The target is a PIN domain-containing protein from Candidatus Amesbacteria, possibly just one domain of the full protein. The site comprises two helical stretches, one largely hydrophobic and the other rich in charged residues, together with the short loop and strand that follow the first.

Target sequence: MNLVVDASVVLAVLLGEKENSKVVLTLAKAESLLSPMIIFYEVLNGLKYGVTRKRLIKEEAGEAWEKFRELGIEMIEQEGEAEAIFELACDRNISVYDAAYIVLAKKFKCQLLSLDKRLAELV

The binder is a nanobody, starting from this sequence: QVQLVESGGGLVQVGGSLRLSCVVSGSISRLGKMGWYRQAPGKRREMVADIASYGETNYAGSVKGRFTISRDNAKKTSYLQMNNVKPEDTGVYYCRLDFLLEYWGQGTQVTVSS

Predicted structure:
């Protein structure tokens, strides 16, 4: 099964917030994980906020980053999809960042795995 | 249901060689880092080697240069090639996945005879 995953679910898993959940099992069973390129920065930013808010030390953030690398997410460039992303964002009144995930999931005809059920349902 | 099954243990002479295998069964595709650990009688379980899905390896100082870890992702298998074994290598060798979920094998005995 192929999945598009967003930063919400990835960060939750990397930080141990979804231990023994169906989300973790779903990620472990997936053949391919796909995301827009922005996930790279969203994960880094999430880890940075964890450190800044003293919920992590830098060593733990480094370990989380190693786990992120092991997820093996294929990060997809979407330059050719700008119009579709913008149109969806406007039509559904969501950010272009969220729309990028939905457009990618529609393109590859797979589910979006997100902690925001509303976004997953727009696929 | 995910299971890790080690094989290849047994009796080996000092200076000899042995190859351990760990096969991951079950419905998971995303294994992450695969590791080998060992436990000698009366001692704590210690890391021996691990290998990332992208190929980077780490070794305990006591085995560096003598042991080699490798993996075959298509077969969901890791291998530990043990060369020039020493009496202190005697112990139970365990395969470990500790990525999204933690799994341990049941272990395989390695006994180095002098």
């Amino acid at each position: 099964m192929n999945l598009v995953v967003d930063a919400s679910v990835v960060l939750a898993v990397l930080l141990g917030e979804k231990e023994n959940s169906k989300v973790v099992l779903t990620l472990a069973k997936a053949e391919s994980l796909l995301s827009p390129m922005i996930i790279f920065y969203e994960v880094l930013n999430g880890l940075k906020y964890g450190v800044t808010r003293k919920r992590l030390i830098k060593e733990e953030a480094g370990e989380a980053w190693e786990k992120f690398r092991e997820l093996g997410i294929e990060m997809i460039e979407q330059e050719g999809e700008a119009e579709a992303i913008f149109e969806l964002a406007c039509d559904r009144n969501i950010s272009v960042y969220d729309a990028a995930y939905i457009v990618l999931a529609k393109k590859f005809k797979c589910q979006l795995l997100s902690l925001d059920k509303r976004l997953a349902e727009l696929v | 249901q995910v299971q890790l099954v080690e094989s290849g243990g047994g009796l080996v002479q000092v200076g000899g060689s042995l190859r351990l295998s760990c096969v991951v069964s079950g419905s998971i595709s995303r294994l992450g880092k695969m590791g080998w650990y060992r436990q000698a009688p009366g001692k704590r379980r210690e890391m021996v080697a691990d290998i990332a899905s992208y190929g980077e390896t780490n070794y305990a100082g006591s085995v560096k240069g003598r042991f080699t870890i490798s993996r075959d992702n298509a077969k969901k298998t890791s291998y530990l090639q043990m060369n020039n074994v020493k009496p202190e290598d005697t112990g139970v060798y365990y395969c470990r996945l500790d990525f999204l979920l933690e799994y341990w094998g049941q272990g395989t005995q390695v006994t180095v005879s002098s």

Numbering is sequential along each chain and follows no antibody scheme. All structures and binding effects here are computed, not measured.

At the start, the binder's CDR1 lies along target residues Ala28 to Glu31, its Arg30 hydrogen bonding to the target backbone. In CDR2, Ser53 and Tyr54 meet the charged helix around target Glu70. In CDR3, Phe99, Leu100 and Leu101 span the two helices, from target Lys67 and Leu71 across to Val24.

The first trial is S29P/Y54W. Binder Ser29 hydrogen bonds to the backbone of target Ala28 and Lys29, while Tyr54 rests against target Arg69 and Glu70. The pair is computed to be favorable and becomes the working design. Pro29 now lies on target Ala30 and Glu31, Trp54 extends to target Glu66, and binder Leu101 picks up target Leu25, although CDR1 gives up several backbone hydrogen bonds. Broader packing may outweigh those losses, but neither swap can be credited alone.

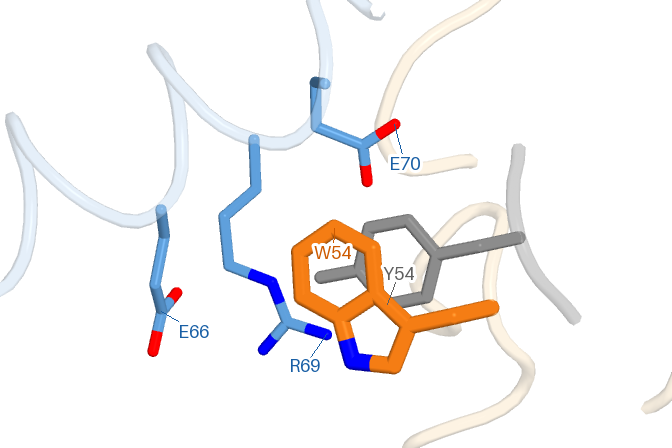
Y54W beside target Glu66, Arg69 and Glu70, with the old side chain gray, the new one orange and target residues blue. The close-ups each come from a single predicted structure, whose polar contacts are dashed; only those that persist from model to model count as bonds in the text.

P29I replaces the proline lying on target Ala30 and Glu31. This is predicted to weaken binding. Isoleucine keeps both contacts, and CDR1 regains backbone hydrogen bonds to target Ala28, but binder Leu100 comes away from target Ala28 and Leu71. Perhaps proline's rigid ring holds CDR1 in a shape that lets CDR3 sit better.

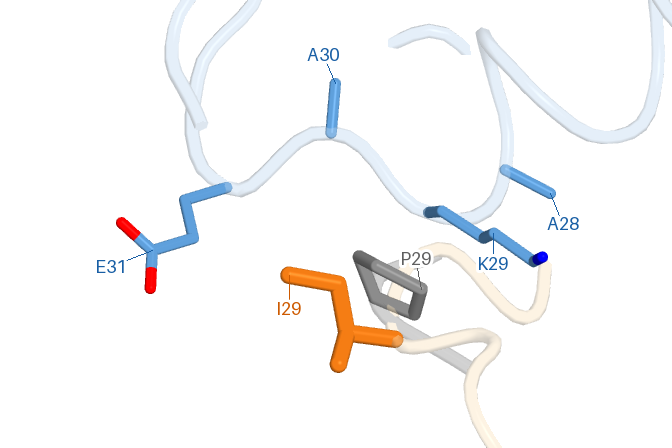
P29I with target Ala28, Lys29, Ala30 and Glu31.

W54F puts a smaller aromatic ring where tryptophan covers target Glu66, Arg69 and Glu70. The variant is inferior by the score. Phenylalanine reaches only Arg69 and Glu70, and a salt bridge from binder Lys33 to target Glu66 also goes. The indole's breadth probably matters for covering the aliphatic parts of these long side chains.

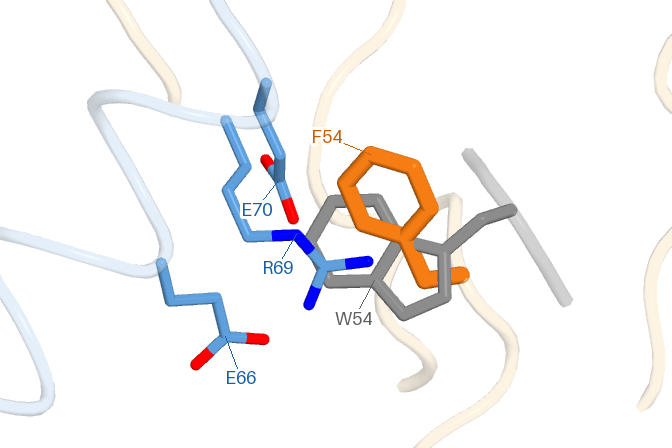
W54F with target Glu66, Arg69 and Glu70.

W54R exchanges the same tryptophan, on the same charged patch, for a positive residue. The result is less likely to bind, by the model. Arg54 lies against target Arg69, where repulsion is plausible, and the binder again loses its Lys33 salt bridge, along with Pro29's contact with target Ala30.

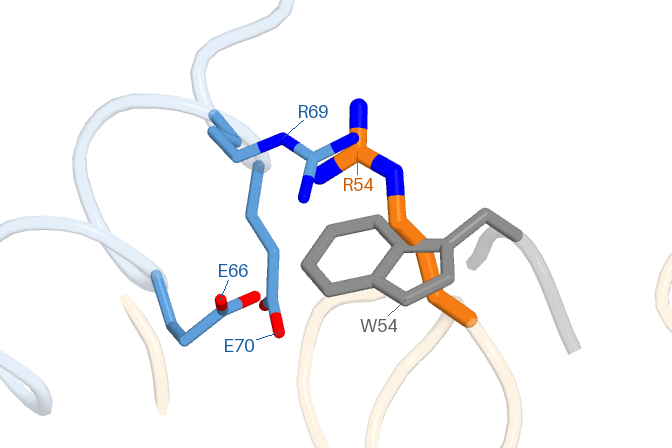
W54R with target Glu66, Arg69 and Glu70.

A52V enlarges a CDR2 alanine that only grazes target Glu70. The swap is predicted to strengthen binding and joins the working design. Valine settles against target Glu66 with no other change in contacts, so its extra methyl groups likely fill spare room beside the helix.

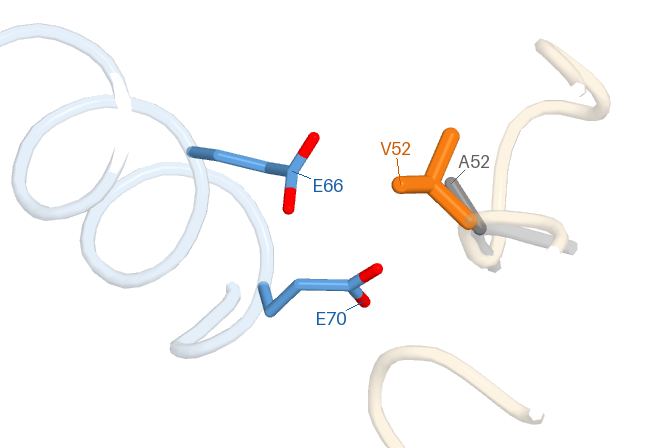
A52V with target Glu66 and Glu70.

K33S shortens the binder lysine that pairs with target Glu66. It is computed to be strongly unfavorable. Serine scarcely reaches target Glu70, the salt bridge is gone, and binder Glu56 now sits near target Glu66. The lysine may both attract that glutamate and offset the binder's own negative charge nearby.

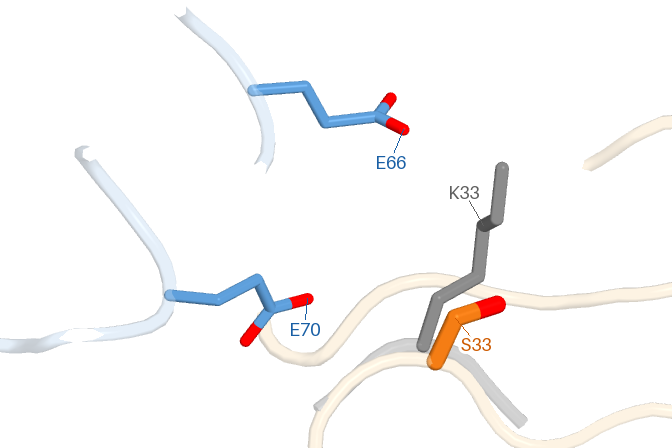
K33S with target Glu66 and Glu70.

In CDR3, L100M changes the leucine seated on target Leu27, Ala28 and Leu71. By the model, this variant is less likely to bind. Methionine keeps Leu27 and Ala28 but trades Leu71 for target Val24. It touches just one helix, and its flexible chain may also cost more to hold in place.

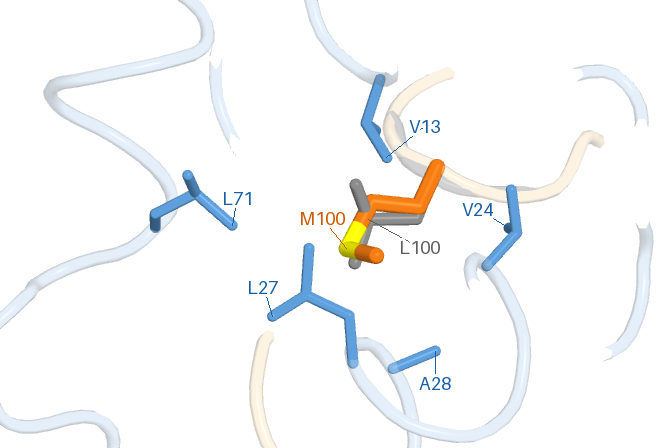
L100M with target Val13, Val24, Leu27, Ala28 and Leu71.

F99L removes the aromatic ring resting on target Lys67, Glu70 and Leu71. The variant is superior by the score and becomes the working design. Leucine touches the same residues, while new hydrogen bonds involving the backbone link binder Lys33 to target Glu70 and binder Asp98 to target Lys67. The smaller side chain seems to let its neighbors approach the helix more closely.

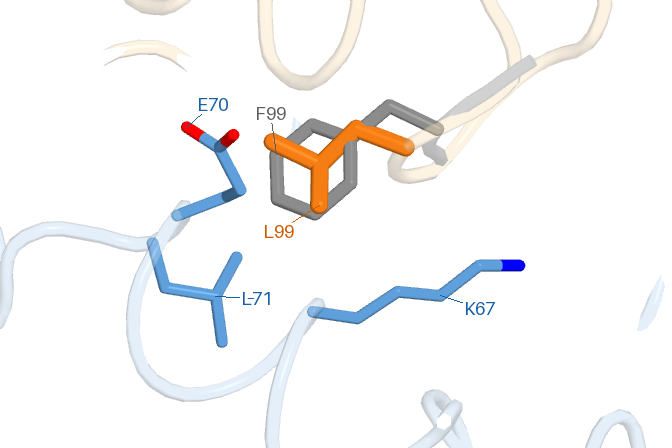
F99L with target Lys67, Glu70 and Leu71.

S27R/L100P alters binder Ser27, which just brushes target Glu31, and Leu100, on target Leu27, Ala28 and Leu71. Together they are predicted to weaken binding greatly. Arg27 forms a salt bridge with Glu31, but Pro100 misses Leu71, and the hydrogen bonds from binder Arg30 to target Leu27 and binder Asp98 to target Lys67 disappear. Proline could be distorting CDR3, though the trial does not separate the swaps.

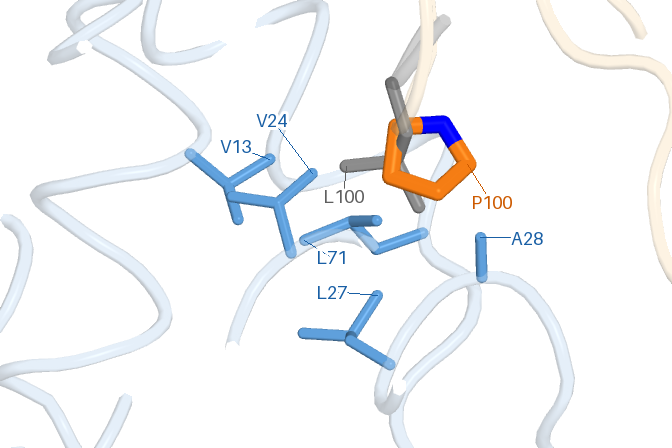
L100P with target Val13, Val24, Leu27, Ala28 and Leu71.

S53I replaces a serine that hydrogen bonds to target Glu70 through both backbone and side chain. The variant is far inferior by the score. The backbone bond survives, and binder Ile53 and Val52 both press against Glu70, but the hydroxyl's bond is lost. Nonpolar contact is apparently a poor substitute for a donor to this carboxylate.

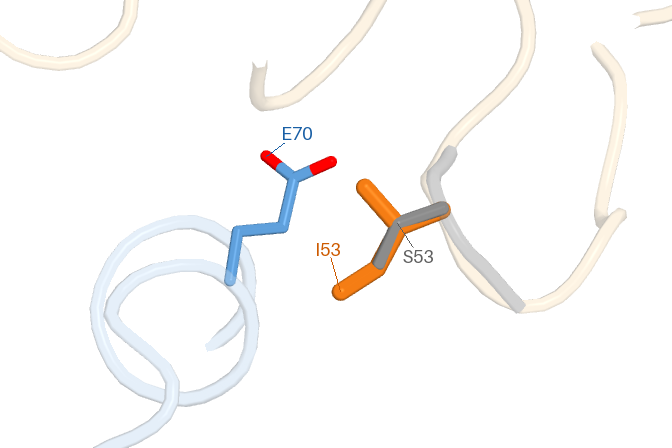
S53I with target Glu70.

W54R returns, now with binder Val52 and Leu99 in place, again removing the indole from target Glu66, Arg69 and Glu70. It is computed to be unfavorable. This time arginine makes salt bridges with both glutamates, yet it remains near Arg69, and binder Lys33 loses its bonds to Glu66 and Glu70. The new charge may simply compete for partners the lysine already serves.

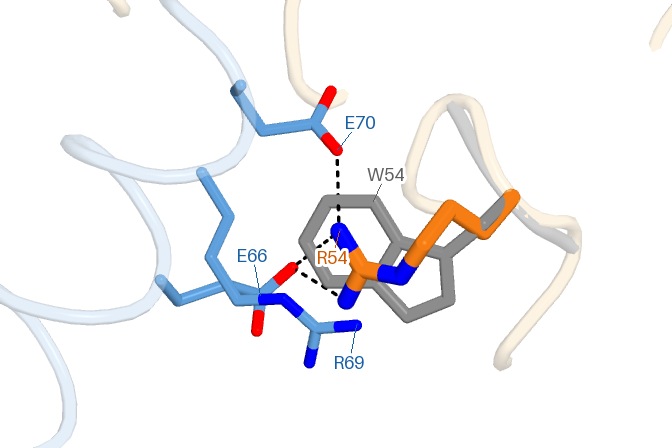
W54R with target Glu66, Arg69 and Glu70.

K33L/L100I changes the lysine bonded to target Glu66 and Glu70 along with the leucine on target Leu27, Ala28 and Leu71. The combination is much less likely to bind, by the model. The binder cannot be placed reliably, so there are no new contacts to interpret. Losing the lysine's charge would fit with K33S, but this trial alone cannot assign the cause.

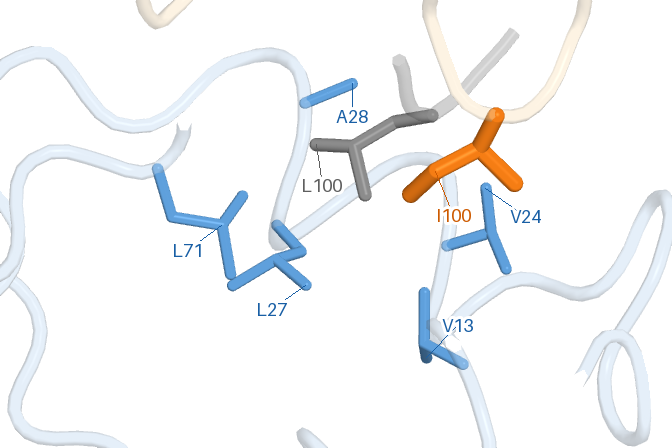
L100I, overlaid on the earlier design's pose, with target Val13, Val24, Leu27, Ala28 and Leu71.

L101G removes the side chain covering target Val24, Leu25 and Ala28. The swap is predicted to weaken binding. Glycine makes no lasting contact with the target, presumably leaving this hydrophobic patch exposed and CDR3 more mobile.

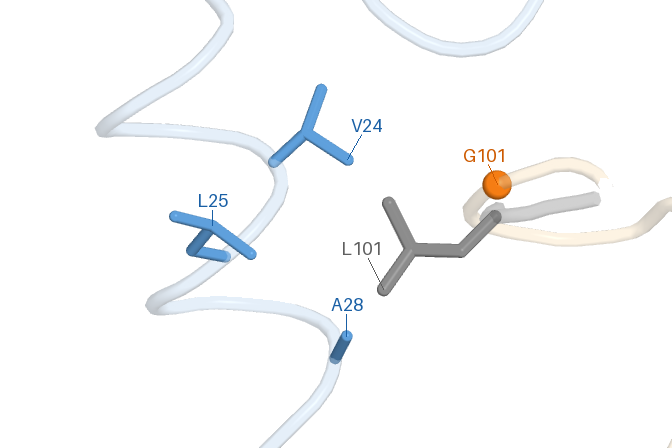
L101G with target Val24, Leu25 and Ala28.

S53D puts aspartate in place of the serine bonded to target Glu70. This is computed to be highly unfavorable. Asp53 retains the backbone hydrogen bond and touches Glu70, but a carboxylate now faces a carboxylate. Repulsion probably compounds the loss of the hydroxyl.

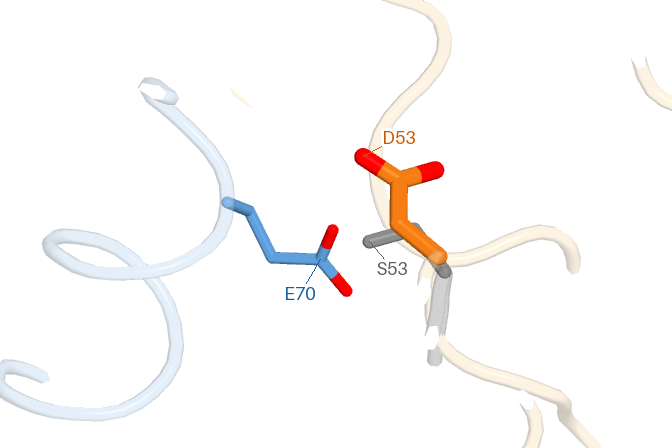
S53D with target Glu70.

S53N/L100F enlarges both that serine at target Glu70 and the leucine on target Leu27, Ala28 and Leu71. By the score, the pair is far inferior. Asn53 keeps only the backbone bond to Glu70. Phe100 adds target Val13, and binder Leu99 gains a backbone hydrogen bond to target Lys67, while binder Arg30 loses its bond to target Leu27. The missing hydroxyl could account for the result, leaving phenylalanine's own effect unknown.

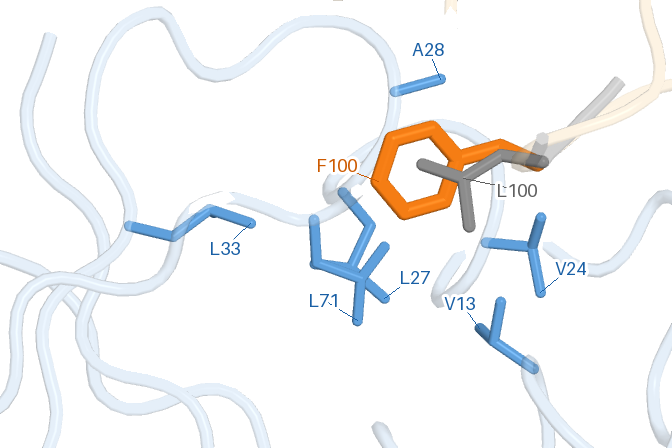
L100F with target Val13, Val24, Leu27, Ala28, Leu33 and Leu71.

P29K introduces a positive charge where proline meets target Ala30 and Glu31. The variant is less likely to bind, by the model. The new lysine forms a salt bridge with Glu31 but leaves Ala30, and binder Leu101 loses target Ala28. As with isoleucine here, CDR3 packing suffers, which suggests that proline helps position the binder as a whole.

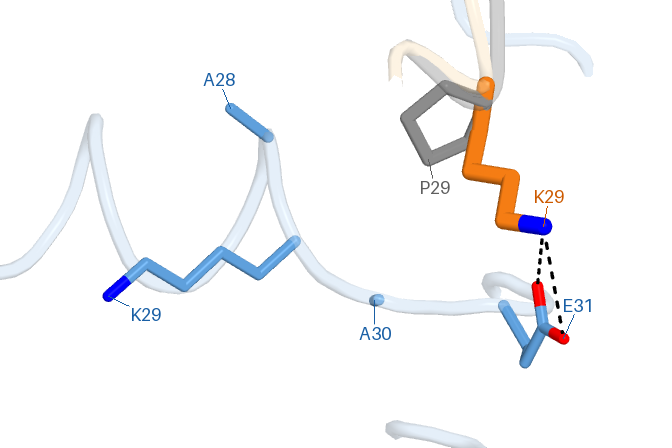
P29K with target Ala28, Lys29, Ala30 and Glu31.

L100I, on its own, moves the branch point of the side chain on target Leu27, Ala28 and Leu71. It is computed to be about neutral, and the working design keeps leucine. Isoleucine holds those contacts and adds target Val13. Binder Asp98 gains a salt bridge with target Lys67, while binder Arg30 loses its bond to target Leu27, and these changes may cancel. This tolerance points to K33L as the likelier source of trouble in K33L/L100I.

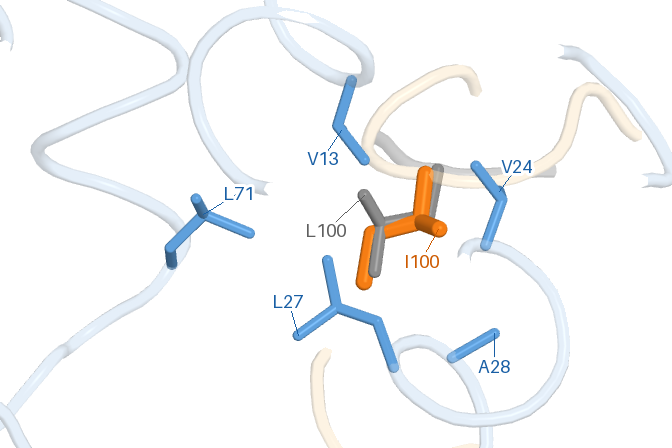
L100I with target Val13, Val24, Leu27, Ala28 and Leu71.

L100E places an acid where leucine contacts target Leu27, Ala28 and Leu71. It is predicted to weaken binding severely. No trustworthy arrangement of the complex emerges, so contacts offer no explanation, but burying a charge among these nonpolar residues would be expected to be costly.

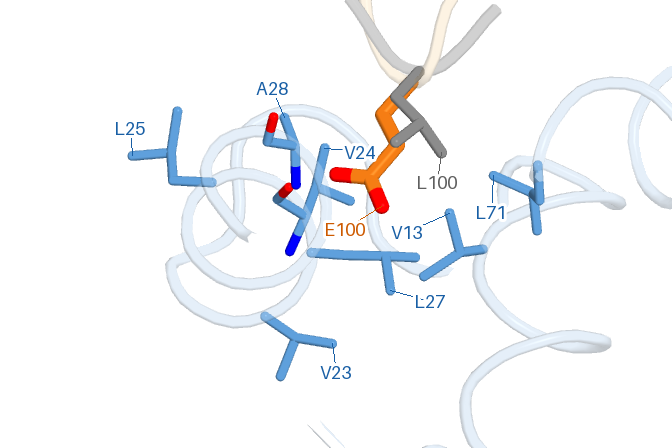
L100E, overlaid on the earlier design's pose, with target residues including Val24, Leu27, Ala28 and Leu71.

S53L substitutes leucine for the serine whose hydroxyl and backbone both engage target Glu70. By the model, the variant is far less likely to bind. Only the backbone hydrogen bond remains. Every replacement tried here loses the side-chain bond, which argues that serine's small size and hydroxyl suit this spot closely.

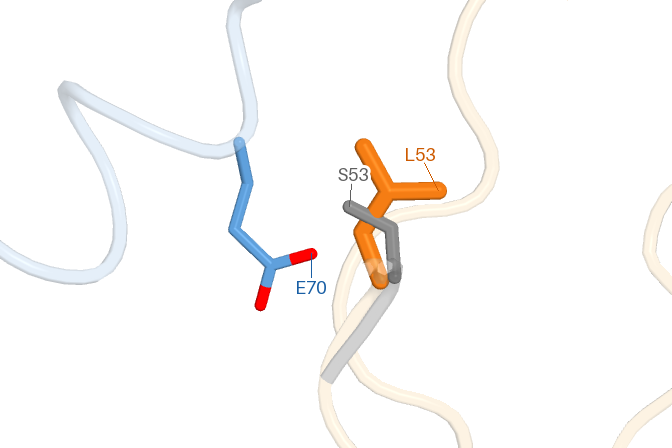
S53L with target Glu70.

The best design overall is the working design carrying S29P/A52V/Y54W/F99L. It is far superior to the start by the score, and its interface is predicted with confidence.

Final sequence: QVQLVESGGGLVQVGGSLRLSCVVSGSIPRLGKMGWYRQAPGKRREMVADIVSWGETNYAGSVKGRFTISRDNAKKTSYLQMNNVKPEDTGVYYCRLDLLLEYWGQGTQVTVSS

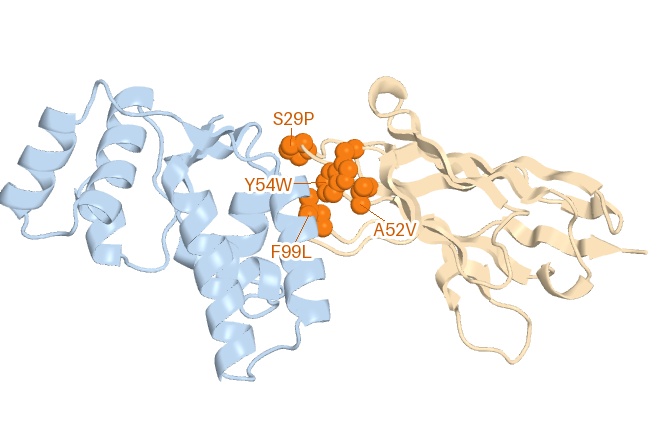
The final complex, with the target pale blue, the binder pale orange and side chains that differ from the start as orange spheres.

Against the charged helix, the predictions favor specific polar partners surrounded by close packing. On the binder, that means serine at 53 to hydrogen bond with target Glu70 and lysine at 33 to pair with target Glu66. Around them, the preferred side chains are a broad tryptophan at 54, valine over alanine at 52, and leucine over phenylalanine at 99.

Against the hydrophobic helix and its loop, they favor a branched aliphatic residue at binder position 100, either leucine or isoleucine, reaching from target Leu27 to Leu71, and leucine at 101 to cover target Val24 and Leu25. Proline is preferred to isoleucine or lysine at binder position 29. Its neighbor Arg30 bonds to the target backbone, though no swap tests its importance.

The predictions argue against giving up the binder's Ser53 hydroxyl or Lys33 charge, putting an acid at 53 or 100, and stripping the side chain from 101. They also discourage trading packing for a new salt bridge, as arginine at 54 and lysine at 29 do: on this surface, a charge pair seems worth little if it unsettles the contacts around it.